Antibody Fv design against a Paenibacillus Hpt domain-containing protein

The target was an Hpt domain-containing protein from an unclassified Paenibacillus, possibly a single domain of it.

Target sequence: MWGNKTELYHRILRLFVQNHAETAVKIREALQADDIKKAILLVHTLKGIASNIGAIDISSSAYVLQVAMDETILDSQSNYEQLESKLTEVNRKLEGVLAAIDNYMR

Starting Fv, numbered sequentially along each chain: VH: EVQLVESGGGVVQPGRSLRLSCAASEFLLRDAIMHWVRQAPGKGLEWVALISPLGDKKYYADSVKGRFTISRDNSKNTLYLQMNSLRAEDTAVYYCARIQLYYFEDPRYMGVWGQGTTVTVSS VL: EIVMTQSPAFMSATPGDKVNISCKASQDVSNDLNWYQQKPGEAAIFIIQEATNLAPGISPRFSGSGYGTDFTLTINNIESEDAAYYFCLQHKNPPFTFGGGTKVEIK

Modelled complex:
Amino acid sequence: MWGNKTELYHRILRLFVQNHAETAVKIREALQADDIKKAILLVHTLKGIASNIGAIDISSSAYVLQVAMDETILDSQSNYEQLESKLTEVNRKLEGVLAAIDNYMR
Amino acid sequence: EVQLVESGGGVVQPGRSLRLSCAASEFLLRDAIMHWVRQAPGKGLEWVALISPLGDKKYYADSVKGRFTISRDNSKNTLYLQMNSLRAEDTAVYYCARIQLYYFEDPRYMGVWGQGTTVTVSS
Amino acid sequence: EIVMTQSPAFMSATPGDKVNISCKASQDVSNDLNWYQQKPGEAAIFIIQEATNLAPGISPRFSGSGYGTDFTLTINNIESEDAAYYFCLQHKNPPFTFGGGTKVEIK
């Protein structure tokens, strides 16, 4: 039983790395393309999956970014500079967790 | 279950003020753009106001601009509508609502409306 | 202010009919258009988001189409429980605006 849970958890971590290693890049690309709704979807997805694997620092920083996006979604301007520091923090947390997973799974 | 419950409606004379409240349960208002929508007797729906999750942005229908103020107290999980200089045409059922401005399938983000509170402005 | 014009204002349908309700915007709203159903004495519930996306739990007999200024709500195989007011809402730019509504009755 414990072995099966460990294998499942390792599979979940591998999928996280495979699917979300570049999520901060994809968020930035969506914003550069003036597609804030796509950026919000990506942030929401990252927040949910990070919470599921216990990466609380990612899910917390993604939550802050998501709230900030909801503050700006109604602006008529296509300028997302105020989101950049929050996106950078999400990326920093993501990079740290990806490195930790790589070390754990060796 | 996600719920919104309005209160504070009543009968008031023209020129008077009224403050509506909307209590949210089972979700945090800090996570949502919140709205007031009204419906005059026998009429359609009229969007009244919105407020961003942290309250930095507020928008109003032209019919209420300058007289109504939307606000929120995230620590009390409560939305407010301060209605000043009330007129007969403000008579309506007032709904608070979470209205989604983008789509994804997540029940926590589904739109929800309260049951409404009635405001009657009459001499 | 973006004006939303719905038509018809009223229609009567027979169970099994296909019904179309039109909503036209005075300027481009892209796909920032929702549809709501309101039964008498009740708050509205959303049925279509972003012009075409069916809300969870809403019958697939409902569908939405359109982009820009011309939008349609379609009800296939209409049933007696579908008797209601239907409203479109644009959320492209504040102030947001509803259409005038379409009352659908079932014979």
């Amino acid at each position: 039983m414990w072995g099966n849970k460990t294998e499942l958890y390792h599979r979940i971590l591998r999928l996280f790395v495979q699917n979300h290693a570049e999520t901060a890049v994809k968020i930035r690309e969506a914003l550069q393309a003036d597609d804030i709704k796509k950026a919000i979807l990506l942030v929401h997805t990252l927040k949910g999956i990070a919470s599921n694997i216990g990466a609380i620092d990612i899910s917390s920083s993604a939550y802050v970014l998501q709230v900030a996006m909801d503050e700006t979604i109604l602006d008529s301007q296509s300028n997302y500079e105020q989101l950049e520091s929050k996106l950078t923090e999400v990326n920093r947390k993501l990079e740290g967790v990806l490195a930790a997973i790589d070390n754990y799974m060796r | 279950e996600v719920q919104l419950v309005e209160s504070g409606g009543g009968v008031v004379q023209p020129g008077r003020s009224l403050r509506l409240s909307c209590a949210a349960s089972e979700f945090l208002l800090r996570d949502a753009i919140m709205h007031w929508v009204r419906q005059a007797p026998g009429k359609g729906l009229e969007w009244v106001a919105l407020i961003s999750p942290l309250g930095d942005k507020k928008y109003y229908a032209d019919s209420v601009k300058g007289r109504f103020t939307i606000s929120r107290d995230n620590s009390k999980n409560t939305l407010y509508l301060q209605m000043n200089s009330l007129r007969a045409e403000d008579t309506a059922v007032y709904y608070c609502a979470r209205i989604q401005l983008y789509y994804f399938e997540d029940p926590r983000y589904m739109g929800v409306w309260g049951q409404g509170t009635t405001v009657t402005v009459s001499s | 202010e973006i004006v939303m014009t719905q038509s018809p204002a009223f229609m009567s349908a027979t169970p099994g009919d296909k019904v179309n309700i039109s909503c036209k915007a005075s300027q481009d709203v892209s796909n920032d258009l929702n549809w709501y159903q309101q039964k008498p004495g009740e708050a509205a519930i959303f049925i279509i988001q972003e012009a075409t996306n069916l809300a969870p739990g809403i019958s697939p007999r409902f569908s939405g189409s359109g982009y820009g200024t011309d939008f349609t709500l379609t009800i296939n195989n209409i049933e007696s429980e579908d008797a209601a007011y239907y409203f479109c809402l644009q959320h492209k730019n504040p102030p947001f605006t509803f259409g005038g509504g379409t009352k659908v009755e079932i014979k």

All structures and effects described here were predicted rather than measured, and real binding may differ.

Trial 1 made heavy-chain P53Q/D106G. P53 in CDR-H2 had rested against target D70, and D106 in CDR-H3 had hydrogen-bonded to target H44. The pair was expected to enhance affinity and became the current lead. Q53 touched target V67 and hydrogen-bonded to D70, while G106 had no stable contact. Target Y63 traded heavy-chain D31 for heavy-chain R30 and L54 as partners. An amide can donate a hydrogen bond to a carboxylate where proline cannot, which may have helped, though neither substitution was tested alone.

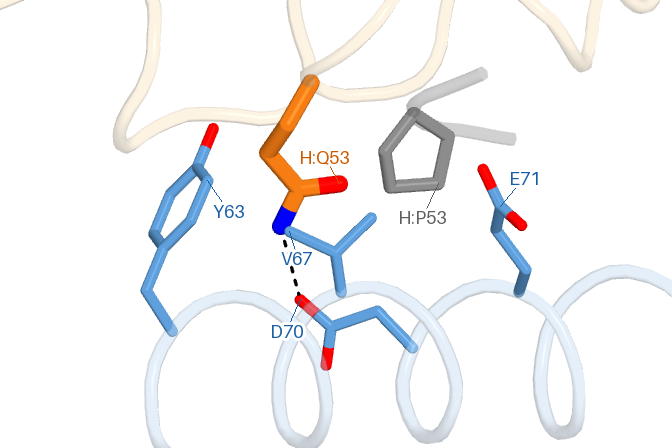
Heavy-chain P53Q near target Y63, V67, D70 and E71, with the old side chain gray, the new one orange and target residues blue. Here and below, any dashes link polar atoms that lie close in one sampled model; the discussion ignores those that don't recur across predictions.

Trial 2 combined heavy-chain L54I (CDR-H2) with light-chain E50G (CDR-L2). The leucine had lain against target Y63 and V67, and the glutamate had formed a salt bridge with target K37. Predicted binding was about the same, and the current lead stayed. I54 kept both contacts, whereas G50 lost the bridge, perhaps affordably because light-chain D32 also paired with K37.

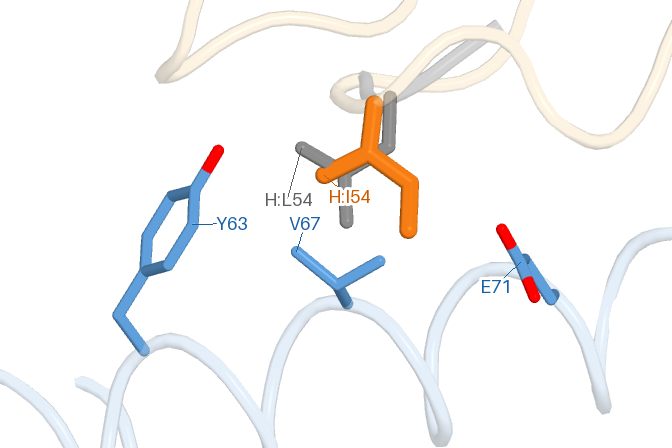
Heavy-chain L54I beside target Y63, V67 and E71.

Trial 3 introduced heavy-chain F104Y (CDR-H3), at a ring touching target L41 and H44, and light-chain N31D (CDR-L1), at an amide hydrogen-bonded to target K37. The pair was predicted to be tolerated, without displacing the current lead. Y104 added a hydrogen bond to target Q66, and D31 formed a salt bridge with K37. Such polar contacts may barely repay the cost of displacing water.

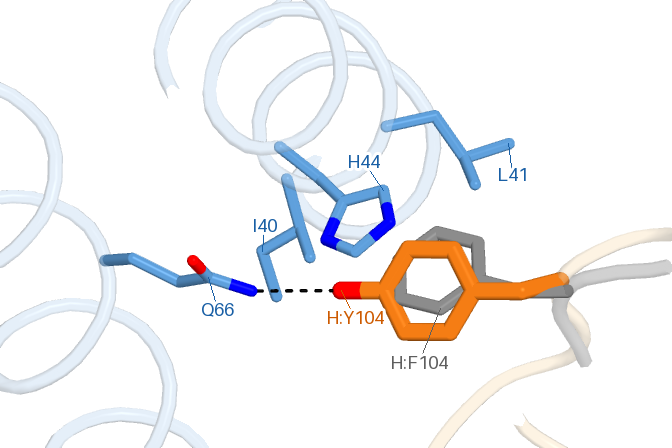
Heavy-chain F104Y with target I40, L41, H44 and Q66.

In trial 4, heavy-chain R30K/F104Y again changed the ring at target L41 and H44, along with a CDR-H1 arginine that leaned on target Y63 and bonded to it through the backbone. The variant matched the current lead in silico and was not retained. K30 kept only the backbone bond, and Y104 again reached target Q66 to no apparent benefit.

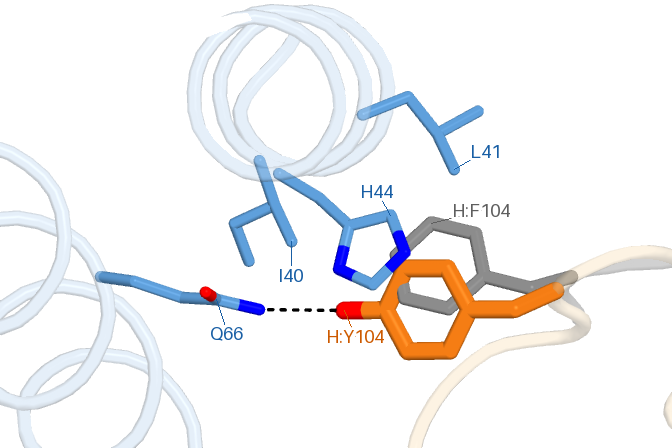
Heavy-chain F104Y amid target I40, L41, H44 and Q66.

Trial 5 paired heavy-chain D31G (CDR-H1) with light-chain N93D (CDR-L3). D31 had only grazed target K47 and Y63, while N93 had hydrogen-bonded to target S76. Predicted binding was far weaker, and both were dropped. D93 kept the S76 bond, but heavy-chain I33 lost target D70 and L74, and heavy-chain L54 lost Y63. Glycine may have loosened CDR-H1, or the new negative charge may have been unwelcome near target D75.

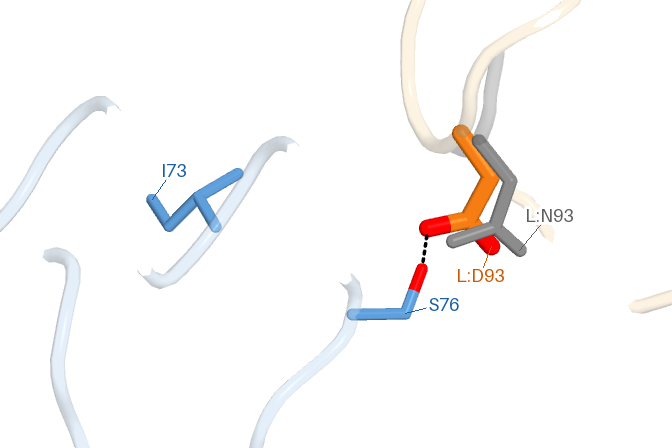
Light-chain N93D next to target I73 and S76.

Trial 6 tested heavy-chain D56R/F104L. D56 in CDR-H2 had sat close to the like-charged target E71, and F104 had touched target L41 and H44. This design outperformed the current lead in silico and replaced it. R56 formed a salt bridge with E71, L104 retained only H44, and heavy-chain Y102 gained contacts with target K37 and Q66. Relief of charge repulsion was a plausible cause, although the leucine's share was not separated.

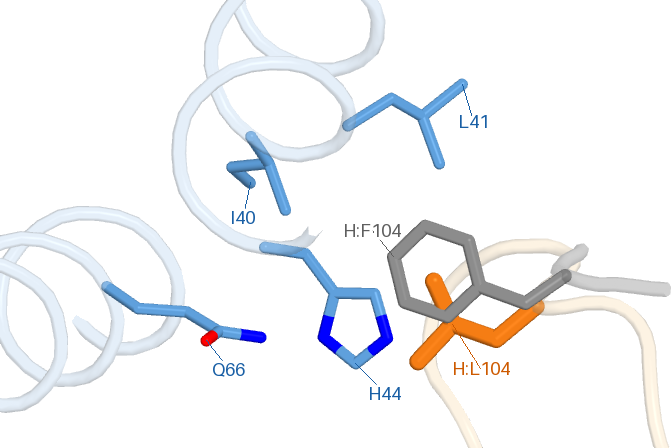
Heavy-chain F104L facing target I40, L41, H44 and Q66.

Trial 7 made heavy-chain R30N/L101M, changing the arginine at target Y63 and a CDR-H3 leucine nestled against target D70, I73 and L74. The result was level by the score, so the current lead stood. N30 preserved the backbone bond to Y63, which needs no particular side chain. M101 kept the leucine's contacts, suggesting that either flexible hydrophobic residue fitted there.

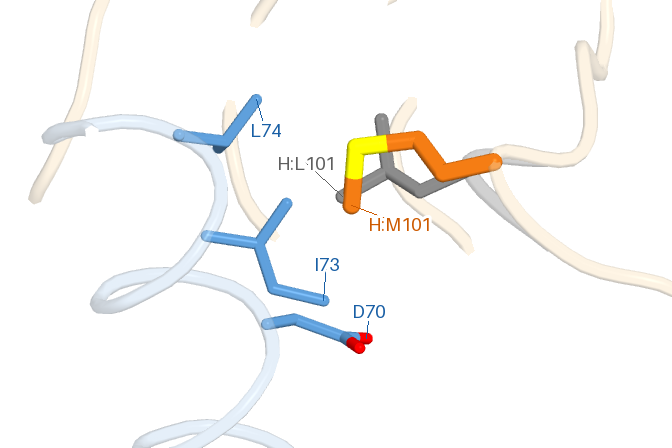
Heavy-chain L101M against target D70, I73 and L74.

Trial 8 joined heavy-chain L54F to light-chain D32I (CDR-L1). L54 had contacted target Y63 and V67, and D32 had been salt-bridged to target K37. The pair was expected to reduce affinity and was discarded. F54 held the same contacts, but I32 made no lasting ones, and heavy-chain Y102 lost target K37 and Q66. Removing the lysine's charge partner was a likely cost, though the bulkier ring could also have contributed.

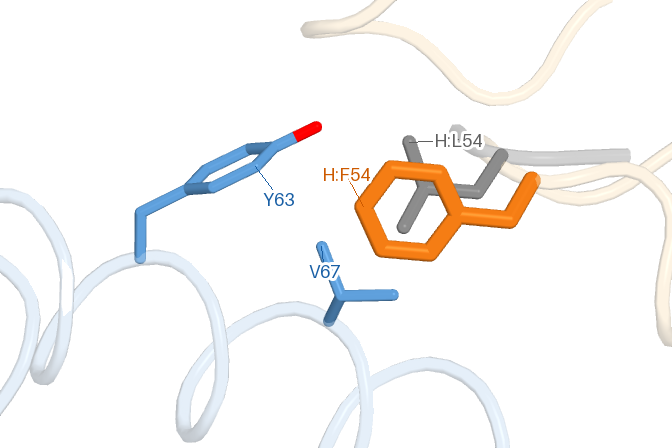
Heavy-chain L54F beside target Y63 and V67.

In trial 9, heavy-chain Q53I/R56Y replaced the glutamine bonded to target D70 and the arginine paired with target E71. This was predicted to be severely damaging and was not kept. I53 touched target V67 but could not hydrogen-bond to D70, and Y56 only brushed E71. Heavy-chain R30 and L54 also lost their packing against target Y63. Less polar side chains probably suited this acidic stretch of helix poorly.

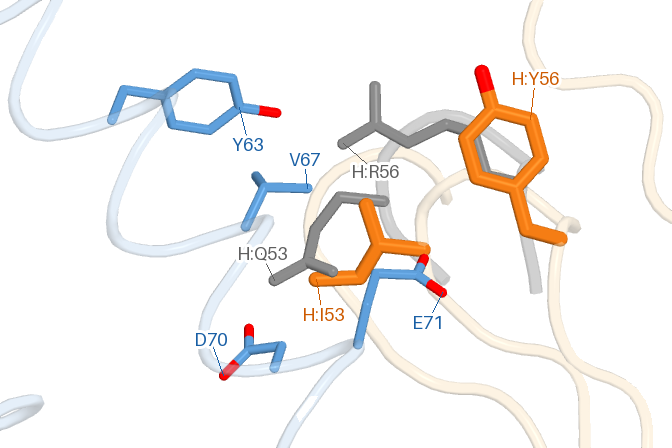
Heavy-chain Q53I/R56Y with target Y63, V67, D70 and E71.

Trial 10 tested heavy-chain I33V (CDR-H1) with light-chain N31F. The isoleucine had touched target D70, and the asparagine had hydrogen-bonded to target K37. Expected affinity was essentially unchanged, leaving the current lead in place. V33 touched target L74 instead, and F31 found no steady partner, so the asparagine's bond appeared dispensable.

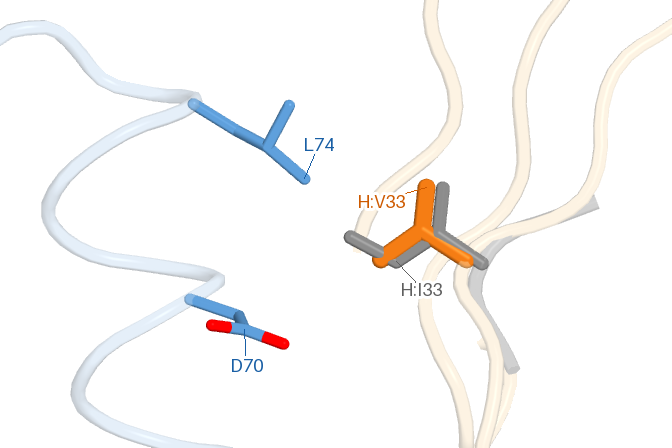
Heavy-chain I33V near target D70 and L74.

Trial 11 made heavy-chain S52H/Y109W. S52 in CDR-H2 had hydrogen-bonded to target E71, and Y109 in CDR-H3 had rested on target H44. Both were predicted to be tolerated together, but were not carried forward. H52 lay against target D70 and E71 without the hydrogen bond, and W109 stayed on H44. Target L74 lost heavy-chain L50 but gained light-chain F96, so gains and losses may have cancelled.

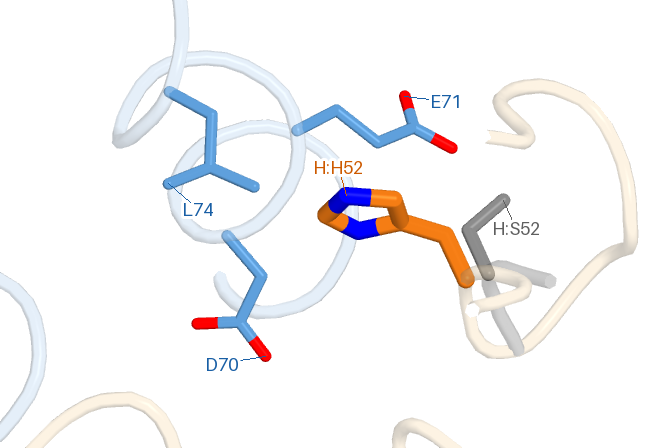
Heavy-chain S52H with target D70, E71 and L74.

Trial 12, heavy-chain R56G/L104I, changed the arginine bridged to target E71 and the leucine on target H44. It performed like the current lead in silico and was set aside. I104 kept H44, while G56 scarcely reached E71. The salt bridge thus seemed unnecessary, suggesting that any benefit of D56R lay in removing the aspartate, and that losing R56 did not by itself explain trial 9.

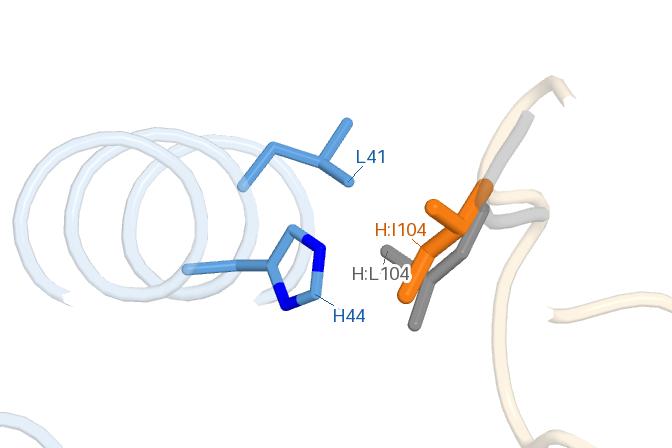
Heavy-chain L104I beside target L41 and H44.

Trial 13 tested heavy-chain R30S/Q53P, altering the arginine at target Y63 and restoring proline in place of the glutamine at target V67 and D70. The variant was inferior by the score and was dropped. S30 made only glancing contacts, and P53 touched D70 without a hydrogen bond. Y63 returned to heavy-chain D31, as in the starting design. Together with trials 1 and 9, this pointed to Q53 as important, though it was never changed alone.

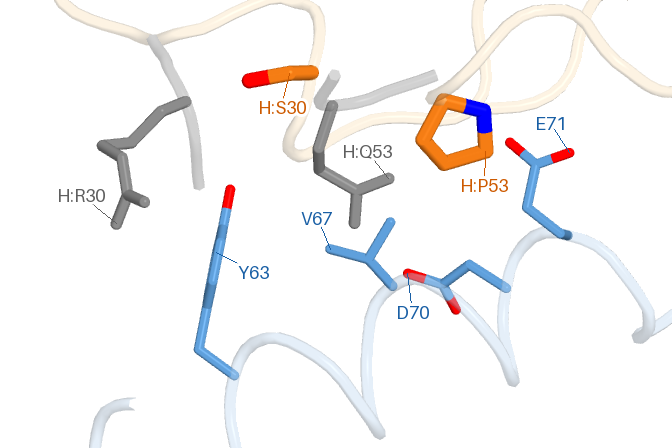
Heavy-chain R30S/Q53P near target Y63, V67, D70 and E71.

Trial 14 combined heavy-chain L104Y, at the contact with target H44, and light-chain F96Y (CDR-L3), at a ring that just skimmed target L74. Predicted binding hardly moved, and the current lead remained. Y96 stayed peripheral. Y104 added target L41 and a hydrogen bond to target Q66, but heavy-chain Y102 lost its bonds to Q66 and D70, possibly offsetting the gain.

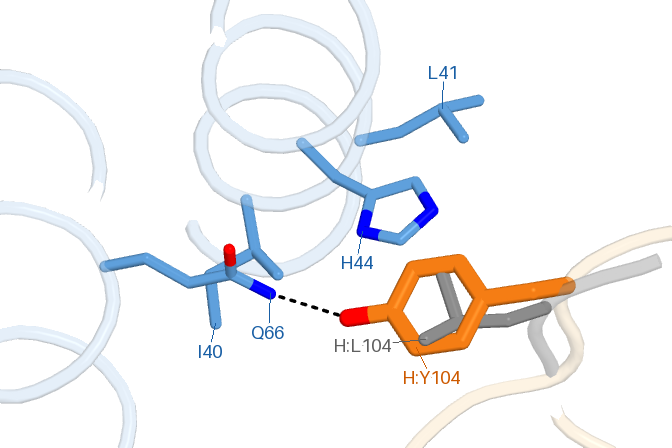
Heavy-chain L104Y with target I40, L41, H44 and Q66.

Trial 15 paired heavy-chain R56H with light-chain F96W, replacing the arginine bridged to target E71 and the ring at the edge of target L74. The pair was predicted to be neutral and was not adopted. H56 hydrogen-bonded to E71, and W96 still barely reached L74. This fitted the view that heavy-chain position 56 did not need a full positive charge.

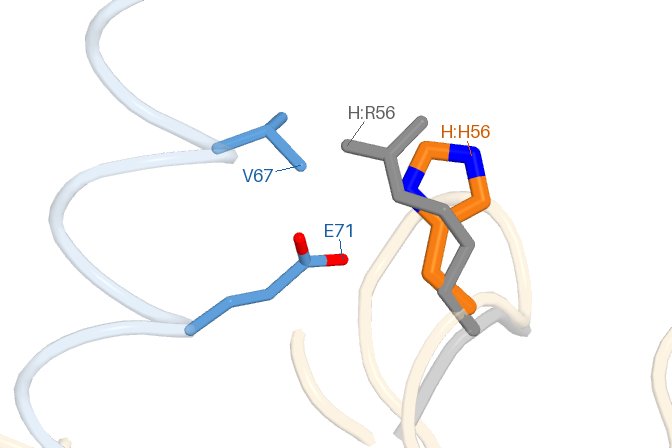
Heavy-chain R56H next to target V67 and E71.

The best design overall came from trial 6 and carried heavy-chain P53Q/D56R/F104L/D106G. It was far superior to the starting design by the score, with a confidently predicted interface.

Final Fv: VH: EVQLVESGGGVVQPGRSLRLSCAASEFLLRDAIMHWVRQAPGKGLEWVALISQLGRKKYYADSVKGRFTISRDNSKNTLYLQMNSLRAEDTAVYYCARIQLYYLEGPRYMGVWGQGTTVTVSS VL: EIVMTQSPAFMSATPGDKVNISCKASQDVSNDLNWYQQKPGEAAIFIIQEATNLAPGISPRFSGSGYGTDFTLTINNIESEDAAYYFCLQHKNPPFTFGGGTKVEIK

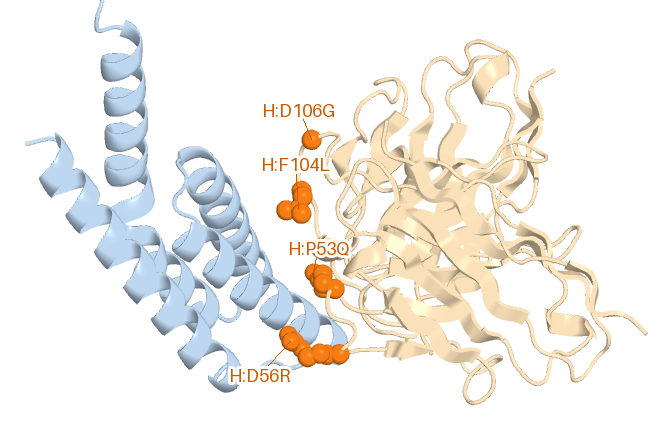
The final complex, with the target pale blue, the binder pale orange and side chains differing from the start as orange spheres.

Overall, the predictions favored a binder matched to the target surface from Y63 to D75. At heavy-chain 53 they favored glutamine donating a hydrogen bond to target D70, over proline or isoleucine. At heavy-chain 56, facing target E71, avoiding negative charge seemed to matter most, since arginine, histidine and glycine all served. Aliphatic side chains suited heavy-chain 54, against target Y63 and V67, and heavy-chain 101, against target I73 and L74. Heavy-chain Y59 and K57 engaged target L74 and D75, and heavy-chain Y102 spanned target K37, I40, D70 and I73, but these were never varied.

Elsewhere, the predictions favored keeping acidic light-chain D32 at target K37, while light-chain N31 and E50 were each replaceable. Heavy-chain 104 accepted aliphatic or aromatic side chains at target H44, and extra hydrogen bonds there brought no predicted gain. The combinations to avoid were heavy-chain Q53I/R56Y and heavy-chain D31G with light-chain N93D, followed by heavy-chain R30S/Q53P and heavy-chain L54F with light-chain D32I.